Client: The target is the Rap1a immunity protein domain-containing protein from Rhodobacterales: MRKFTLLAALSLALTAGTADARKTYSGTEAAALRCAAILSVVPTAASKVGLISQKDVSLFHLMSGLILTKYVSGNERQKANAFKTVTQRYSSQEHVRDFQTKAKTCLRQFPI

The starting design is a nanobody, numbered sequentially along its chain: EVQLVESGGGLVQAGGSLRLSCVASGIDSDLAAVAWYRQPPGNERDWVATIIQTRTIYADSVKGRFTVSRDNAKNTLYLQMNSLEPEDTATYYCWDIFDSIWGQGTLVTVSS

How does it sit on the target?

Consultant: The prediction gives it no reliable placement. All structures here are computed, and each effect reflects a model's rating of the interface rather than a measurement.

Client: What happens with Gln53 to Ser in the binder's CDR2, together with Phe98 to Tyr in CDR3?

Consultant: That variant is predicted to bind worse. One side chain shrinks and the other gains a hydroxyl, but neither design docks convincingly, so contacts cannot explain the drop. The starting design stays.

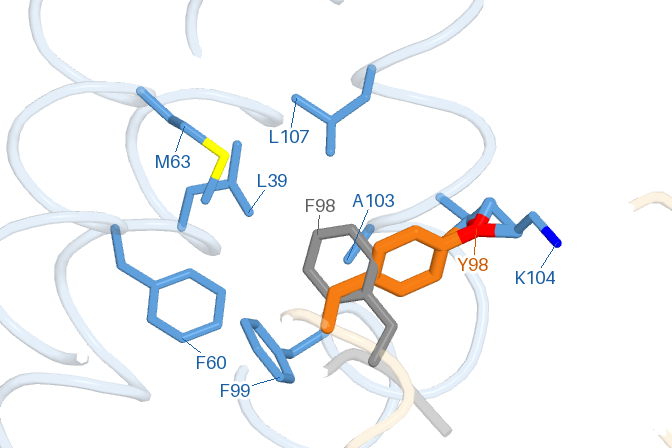
Phe98 to Tyr near the target's Phe60, Phe99 and Leu107, with the old side chain gray, the new one orange and target residues blue. Dashes in these pictures mark polar contacts in a single prediction; some don't hold up in repeat predictions, and the text doesn't count them.

Client: And Ile57 to Thr, in CDR2?

Consultant: It is predicted to stabilize the complex, and this variant becomes the current lead. A credible pose appears, with Thr57 lying against the target's Lys55 and hydrogen bonding to its Asp56. Threonine keeps isoleucine's branched shape but adds a hydroxyl, which probably suits that carboxylate.

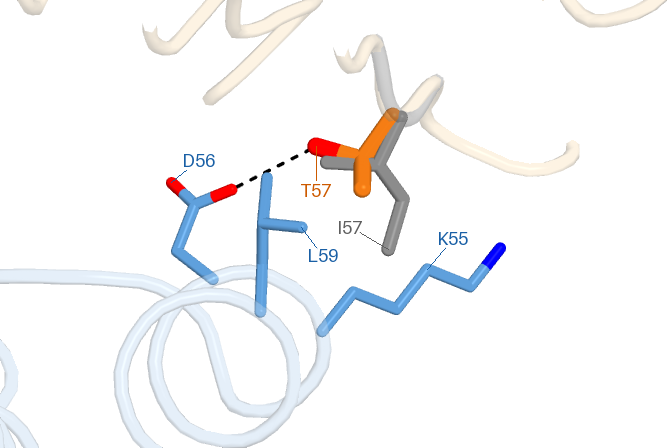
Ile57 to Thr, with the designs superimposed, beside the target's Lys55, Asp56 and Leu59.

Client: What does Gln53 to Arg do?

Consultant: The variant is predicted to bind better and takes over as the current lead. Both side chains rest on the target's Leu107. Arginine's longer chain may cover that leucine more fully, though the contacts show no clear difference.

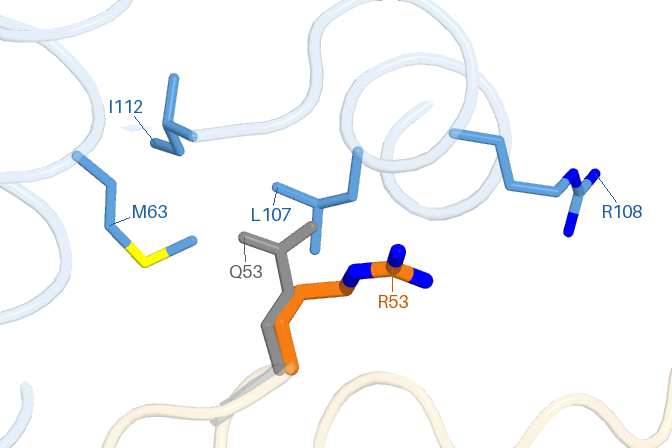
Gln53 to Arg near the target's Met63, Leu107 and Arg108.

Client: Suppose we combine Ile52 to Val and Arg53 to Leu, both in CDR2.

Consultant: Predicted binding is essentially unchanged, so the current lead stands. Val52 meets the target's Leu59, Phe60 and Met63 just as isoleucine does, and Leu53 still touches Leu107. The binder's Arg55 loses a hydrogen bond to the backbone of the target's Ile112. The retained hydrophobic packing may be enough, although opposing effects could be cancelling.

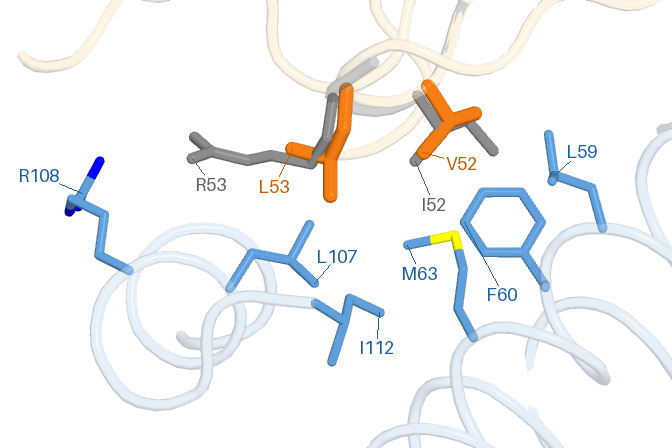
Ile52 to Val and Arg53 to Leu near the target's Leu59, Phe60, Met63 and Leu107.

Client: How about Val34 to Ile, in CDR1?

Consultant: This one is predicted to bind better, and we carry it forward. Neither residue makes lasting contact with the target, and the binder's Trp95 even loses its packing against the target's Leu51. The extra carbon might improve the nanobody's internal packing, but the interface offers no explanation.

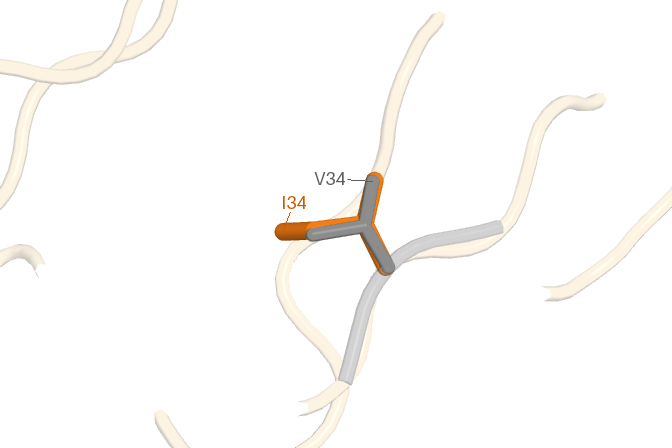
Val34 to Ile, with no target residue close enough to draw.

Client: What about Ile97 to Phe, in CDR3?

Consultant: It is predicted to destabilize the complex severely, so isoleucine stays. Ile97 nestles against the target's Phe60 and Phe99, whereas the variant has no dependable pose. A rigid ring is probably too bulky for the space beside those two phenylalanines.

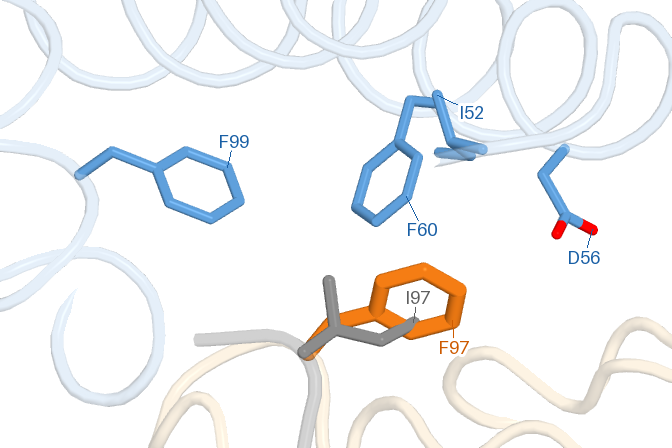
Ile97 to Phe near the target's Ile52, Asp56, Phe60 and Phe99.

Client: And Asp28 to Thr, in CDR1?

Consultant: Much worse binding is predicted, and we keep Asp28. Its backbone hydrogen bonds to the target's Lys104, which Thr28 only grazes. The binder also loses Asp30's backbone hydrogen bond and Asp96's salt bridge to that lysine, along with Arg55's packing on the target's Met63. Swapping a carboxylate for a branched, neutral side chain may reshape the loop beside this positive patch.

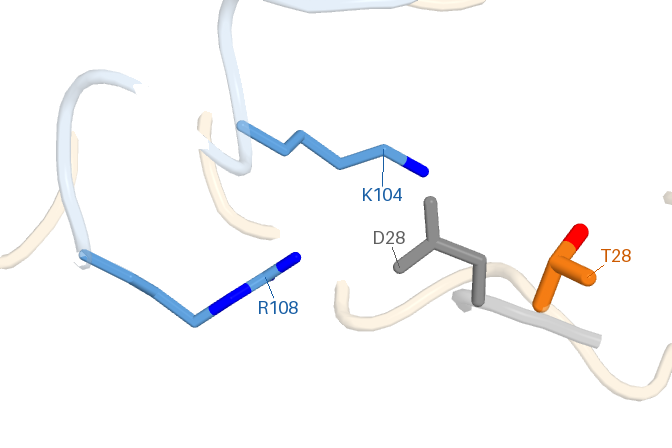
Asp28 to Thr near the target's Lys104 and Arg108.

Client: How does Asp96 to Glu fare, in CDR3?

Consultant: The variant is predicted to bind worse and is set aside. Either acid forms a salt bridge with the target's Lys104. With glutamate, however, the binder's Ile97 comes off the target's Phe99, Arg55 leaves Met63, and Asp30 loses its backbone bond to Lys104. Accommodating the longer side chain seems to disturb the surrounding fit.

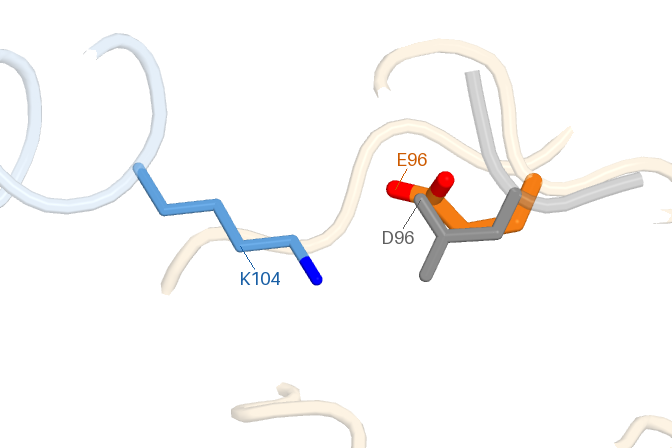
Asp96 to Glu beside the target's Lys104.

Client: What comes of Arg55 to Tyr, in CDR2?

Consultant: That substitution is predicted to stabilize the complex and joins the current lead. Arginine lies on the target's Leu59 and Met63 and hydrogen bonds to the Ile112 backbone. Tyrosine gives up Met63, keeps the other two contacts and also packs against Ile112, so a ring with a polar tip appears well suited here.

CDR1 changes partners too. The binder's Leu31 settles onto the target's Lys104, Leu107 and Arg108, while Asp30 loses its bonds to Lys104 and Arg108, and Asp96 its salt bridge. The added packing may outweigh those polar losses.

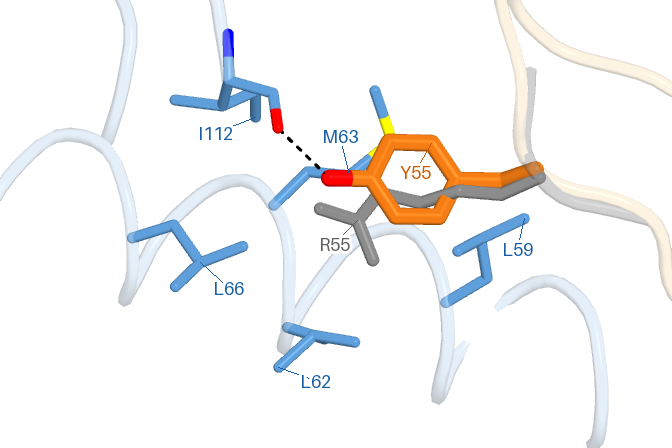
Arg55 to Tyr near the target's Leu59, Met63 and Ile112.

Client: And Phe98 to Val?

Consultant: Binding is predicted to be far worse, so Phe98 stays. Its ring sits among the target's Phe60, Phe99, Ala103, Lys104 and Leu107, and with valine the binder no longer docks reliably. Valine is hydrophobic but presumably too small to span that site.

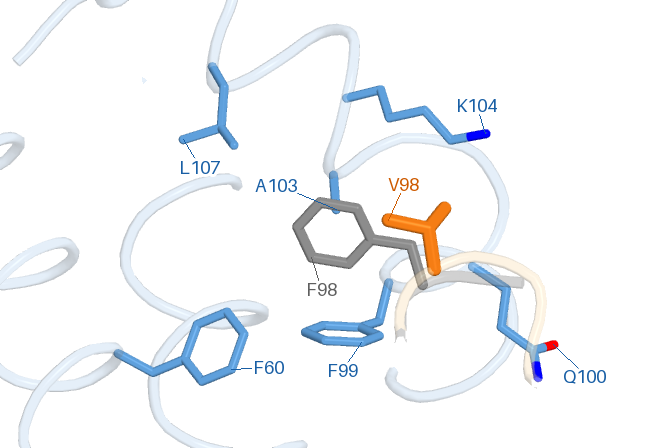
Phe98 to Val, superimposed on the earlier pose, near the target's Phe60, Phe99, Ala103 and Leu107.

Client: What does Thr57 to Leu give?

Consultant: A large predicted destabilization of the complex, and we retain threonine. Leucine touches the target's Lys55 and Leu59 but cannot replace the hydrogen bond to Asp56. In the binder's framework, Trp47 also loses its hold on Asp56, and Tyr37 its hydrogen bond to the target's Leu51 backbone. Since isoleucine also fares worse than threonine, the hydroxyl looks important.

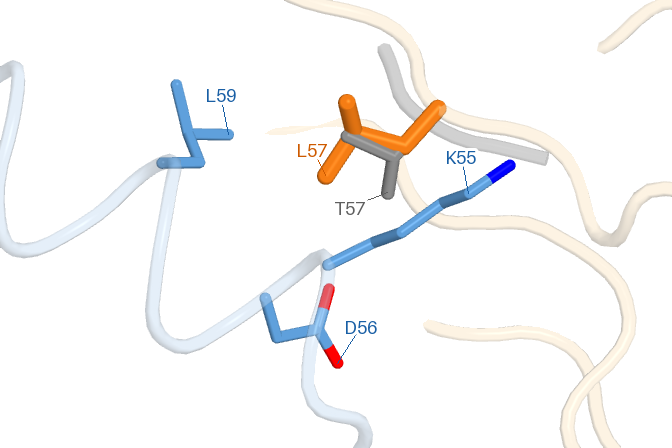
Thr57 to Leu beside the target's Lys55, Asp56 and Leu59.

Client: And Tyr58 to Phe, next door in CDR2?

Consultant: It is predicted to bind about equally well, leaving the current lead as it is. Both residues hydrogen bond to the target's Lys55 through their own backbone, which likely makes this hydroxyl dispensable.

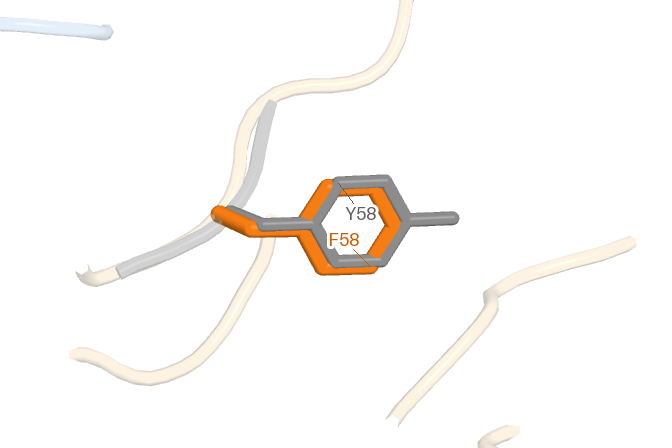
Tyr58 to Phe, with no target residue near enough to draw.

Client: What about Arg53 to Lys?

Consultant: The variant is predicted to bind much worse, so arginine remains. In the current lead, Arg53 both packs on the target's Leu107 and hydrogen bonds to its backbone, and lysine keeps only the packing. The binder's Leu31 loses its target contacts, while Asp28 and Asp30 form salt bridges with the target's Arg108, and Asp28 a backbone bond to Lys104. Charge alone appears insufficient at position 53. The shift in CDR1 may matter as much as the missing bond, since leucine is tolerated there in the earlier pair.

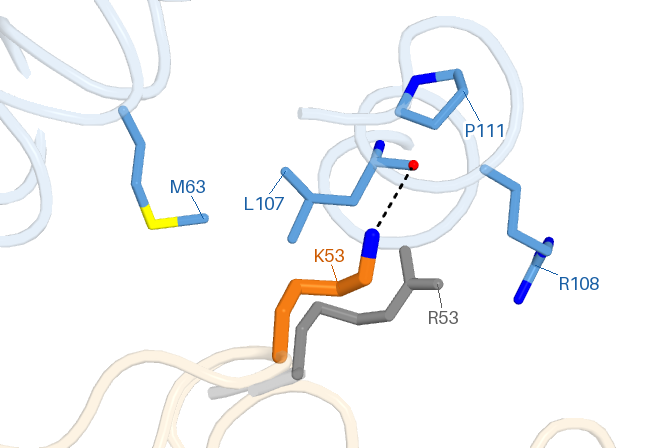
Arg53 to Lys near the target's Met63, Leu107 and Arg108.

Client: Take Tyr55 to Ser together with Tyr58 to Met.

Consultant: The pair is predicted to destabilize the complex greatly, and both tyrosines stay. Ser55 still touches the target's Leu59 but loses the packing and hydrogen bond at Ile112, while Met58 preserves the backbone bond to the target's Lys55. Again the binder's Leu31 disengages, as Asp28 and Asp30 pair with the target's Arg108 and Lys104. Serine's short reach is a plausible cause, but the two substitutions cannot be separated.

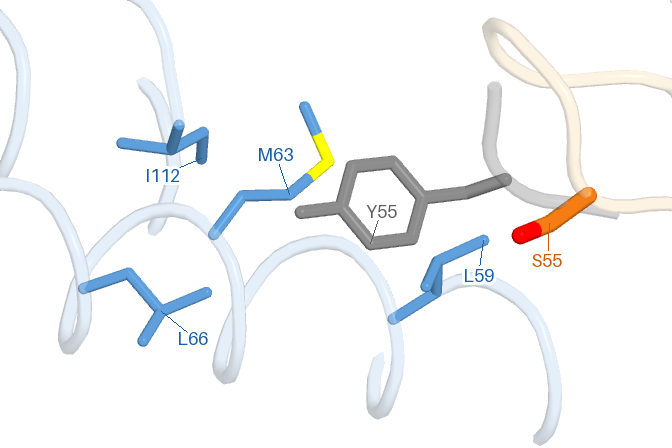
Tyr55 to Ser near the target's Leu59, Met63 and Ile112.

Client: How does Phe98 to Gln turn out?

Consultant: Predicted binding is far worse, and the substitution is dropped. The ring's packing around the target's Phe60, Phe99 and Leu107 gives way to no trustworthy pose at all. A polar amide is probably a poor match for this oily site. Together with valine, it suggests a need for both bulk and hydrophobicity.

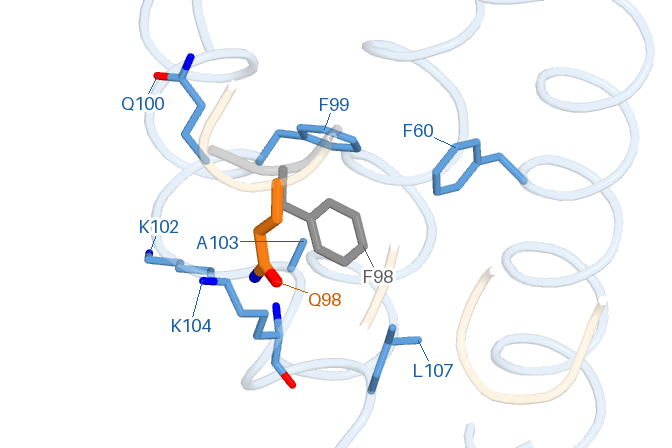
Phe98 to Gln, overlaid on the earlier pose, near the target's Phe60, Phe99, Lys104 and Leu107.

Client: And the binder's Ile52 to Phe?

Consultant: This variant is predicted to bind worse, so we keep isoleucine. The ring retains the target's Leu59 and Met63 but trades Phe60 for Leu107. The binder's Arg53 loses both contacts with Leu107, and Tyr55 its hydrogen bond to Ile112, although Thr57 gains packing on the target's Lys55. The larger residue seems to crowd its CDR2 neighbors.

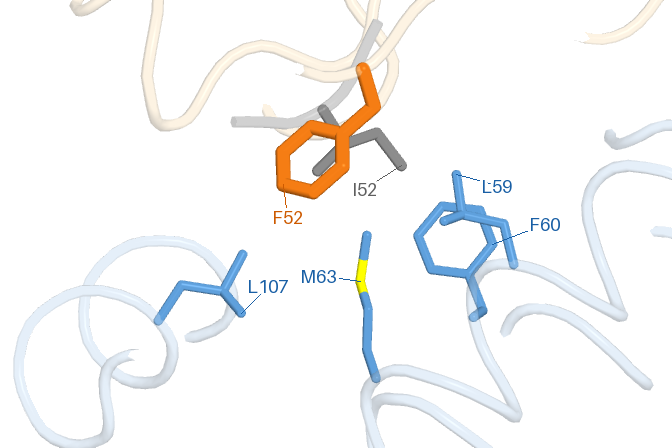
Ile52 to Phe near the target's Leu59, Phe60, Met63 and Leu107.

Client: What about Arg53 to Glu, with Asp99 to Glu in CDR3?

Consultant: Together they are predicted to bind much worse, and neither is kept. Glu53 rests on the target's Leu107 without arginine's backbone hydrogen bond. Glu99 maintains the salt bridge to the target's Lys104 and adds packing against it. The binder's Leu31 loses its contacts, while Asp30 gains salt bridges to Lys104 and Arg108. This resembles the Lys53 variant, though either substitution could contribute.

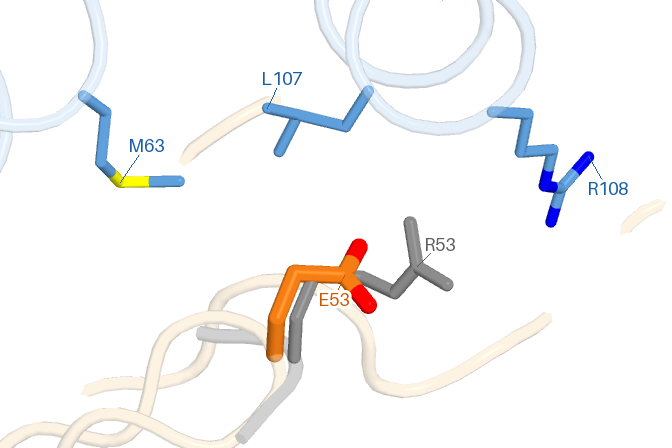
Arg53 to Glu near the target's Met63, Leu107 and Arg108.

Client: And Ser29 to Ala in CDR1, with Thr54 to Arg in CDR2?

Consultant: The combination is predicted to stabilize the complex and becomes the current lead. Position 29 has no persistent target contact either way. Thr54 has none either, and the longer arginine merely brushes the target's Ile112. Such faint contact does not explain the gain, and neither substitution can take the credit alone.

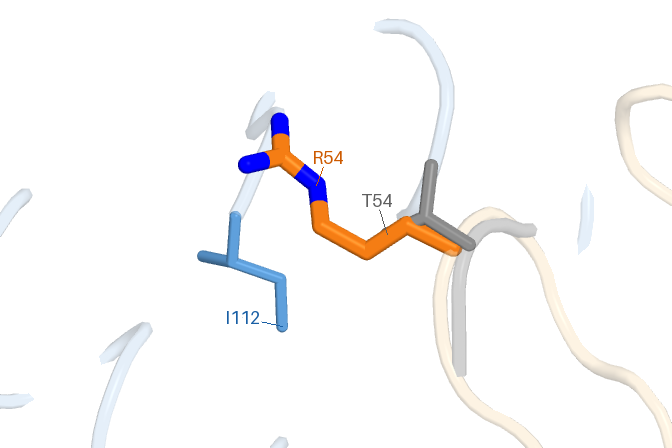
Thr54 to Arg near the target's Ile112.

Client: Which design comes out best overall?

Consultant: That last variant, which carries Ala29, Ile34, Arg53, Arg54, Tyr55 and Thr57. It is predicted to bind far better than the starting design, with a confidently modelled interface.

Its sequence is: EVQLVESGGGLVQAGGSLRLSCVASGIDADLAAIAWYRQPPGNERDWVATIIRRYTTYADSVKGRFTVSRDNAKNTLYLQMNSLEPEDTATYYCWDIFDSIWGQGTLVTVSS

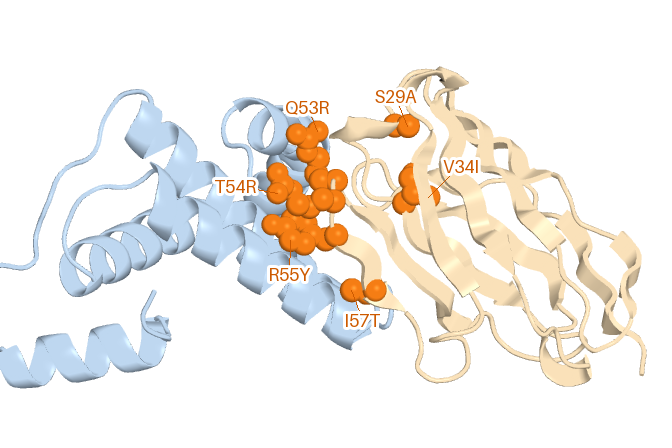
The final complex, with the target pale blue, the binder pale orange and side chains that differ from the start as orange spheres.

Client: So what does this target want from a binder?

Consultant: The predictions favor closely fitted hydrophobic side chains on its helices. The binder's Phe98 supplies a large nonpolar ring between the target's Phe60, Phe99, Ala103 and Leu107. Beside it, the binder's Ile97 and Ile52 suit branched aliphatic residues, the latter covering the target's Leu59, Phe60 and Met63. At the edge, the binder's Leu31 and Arg53 lie on Leu107, and Tyr55 offers both a ring and a hydrogen bond to the target's Ile112.

Around that core, they favor well-placed polar groups. The target's Asp56 takes hydrogen bonds from the binder's Trp47, Thr50 and Thr57, and its Lys55 and Lys104 pair with the binder's Asp60 and Asp99. The binder's Tyr37 and Trp95 meet the target's loop at Leu51 and Ile52.

They argue against phenylalanine at binder positions 52 and 97, small or polar replacements for Phe98, purely hydrophobic residues at 57, lysine at 53, threonine at 28 and glutamate at 96. Extra salt bridges are no guarantee either: every variant that gains them in CDR1 while losing Leu31's packing is predicted to bind much worse.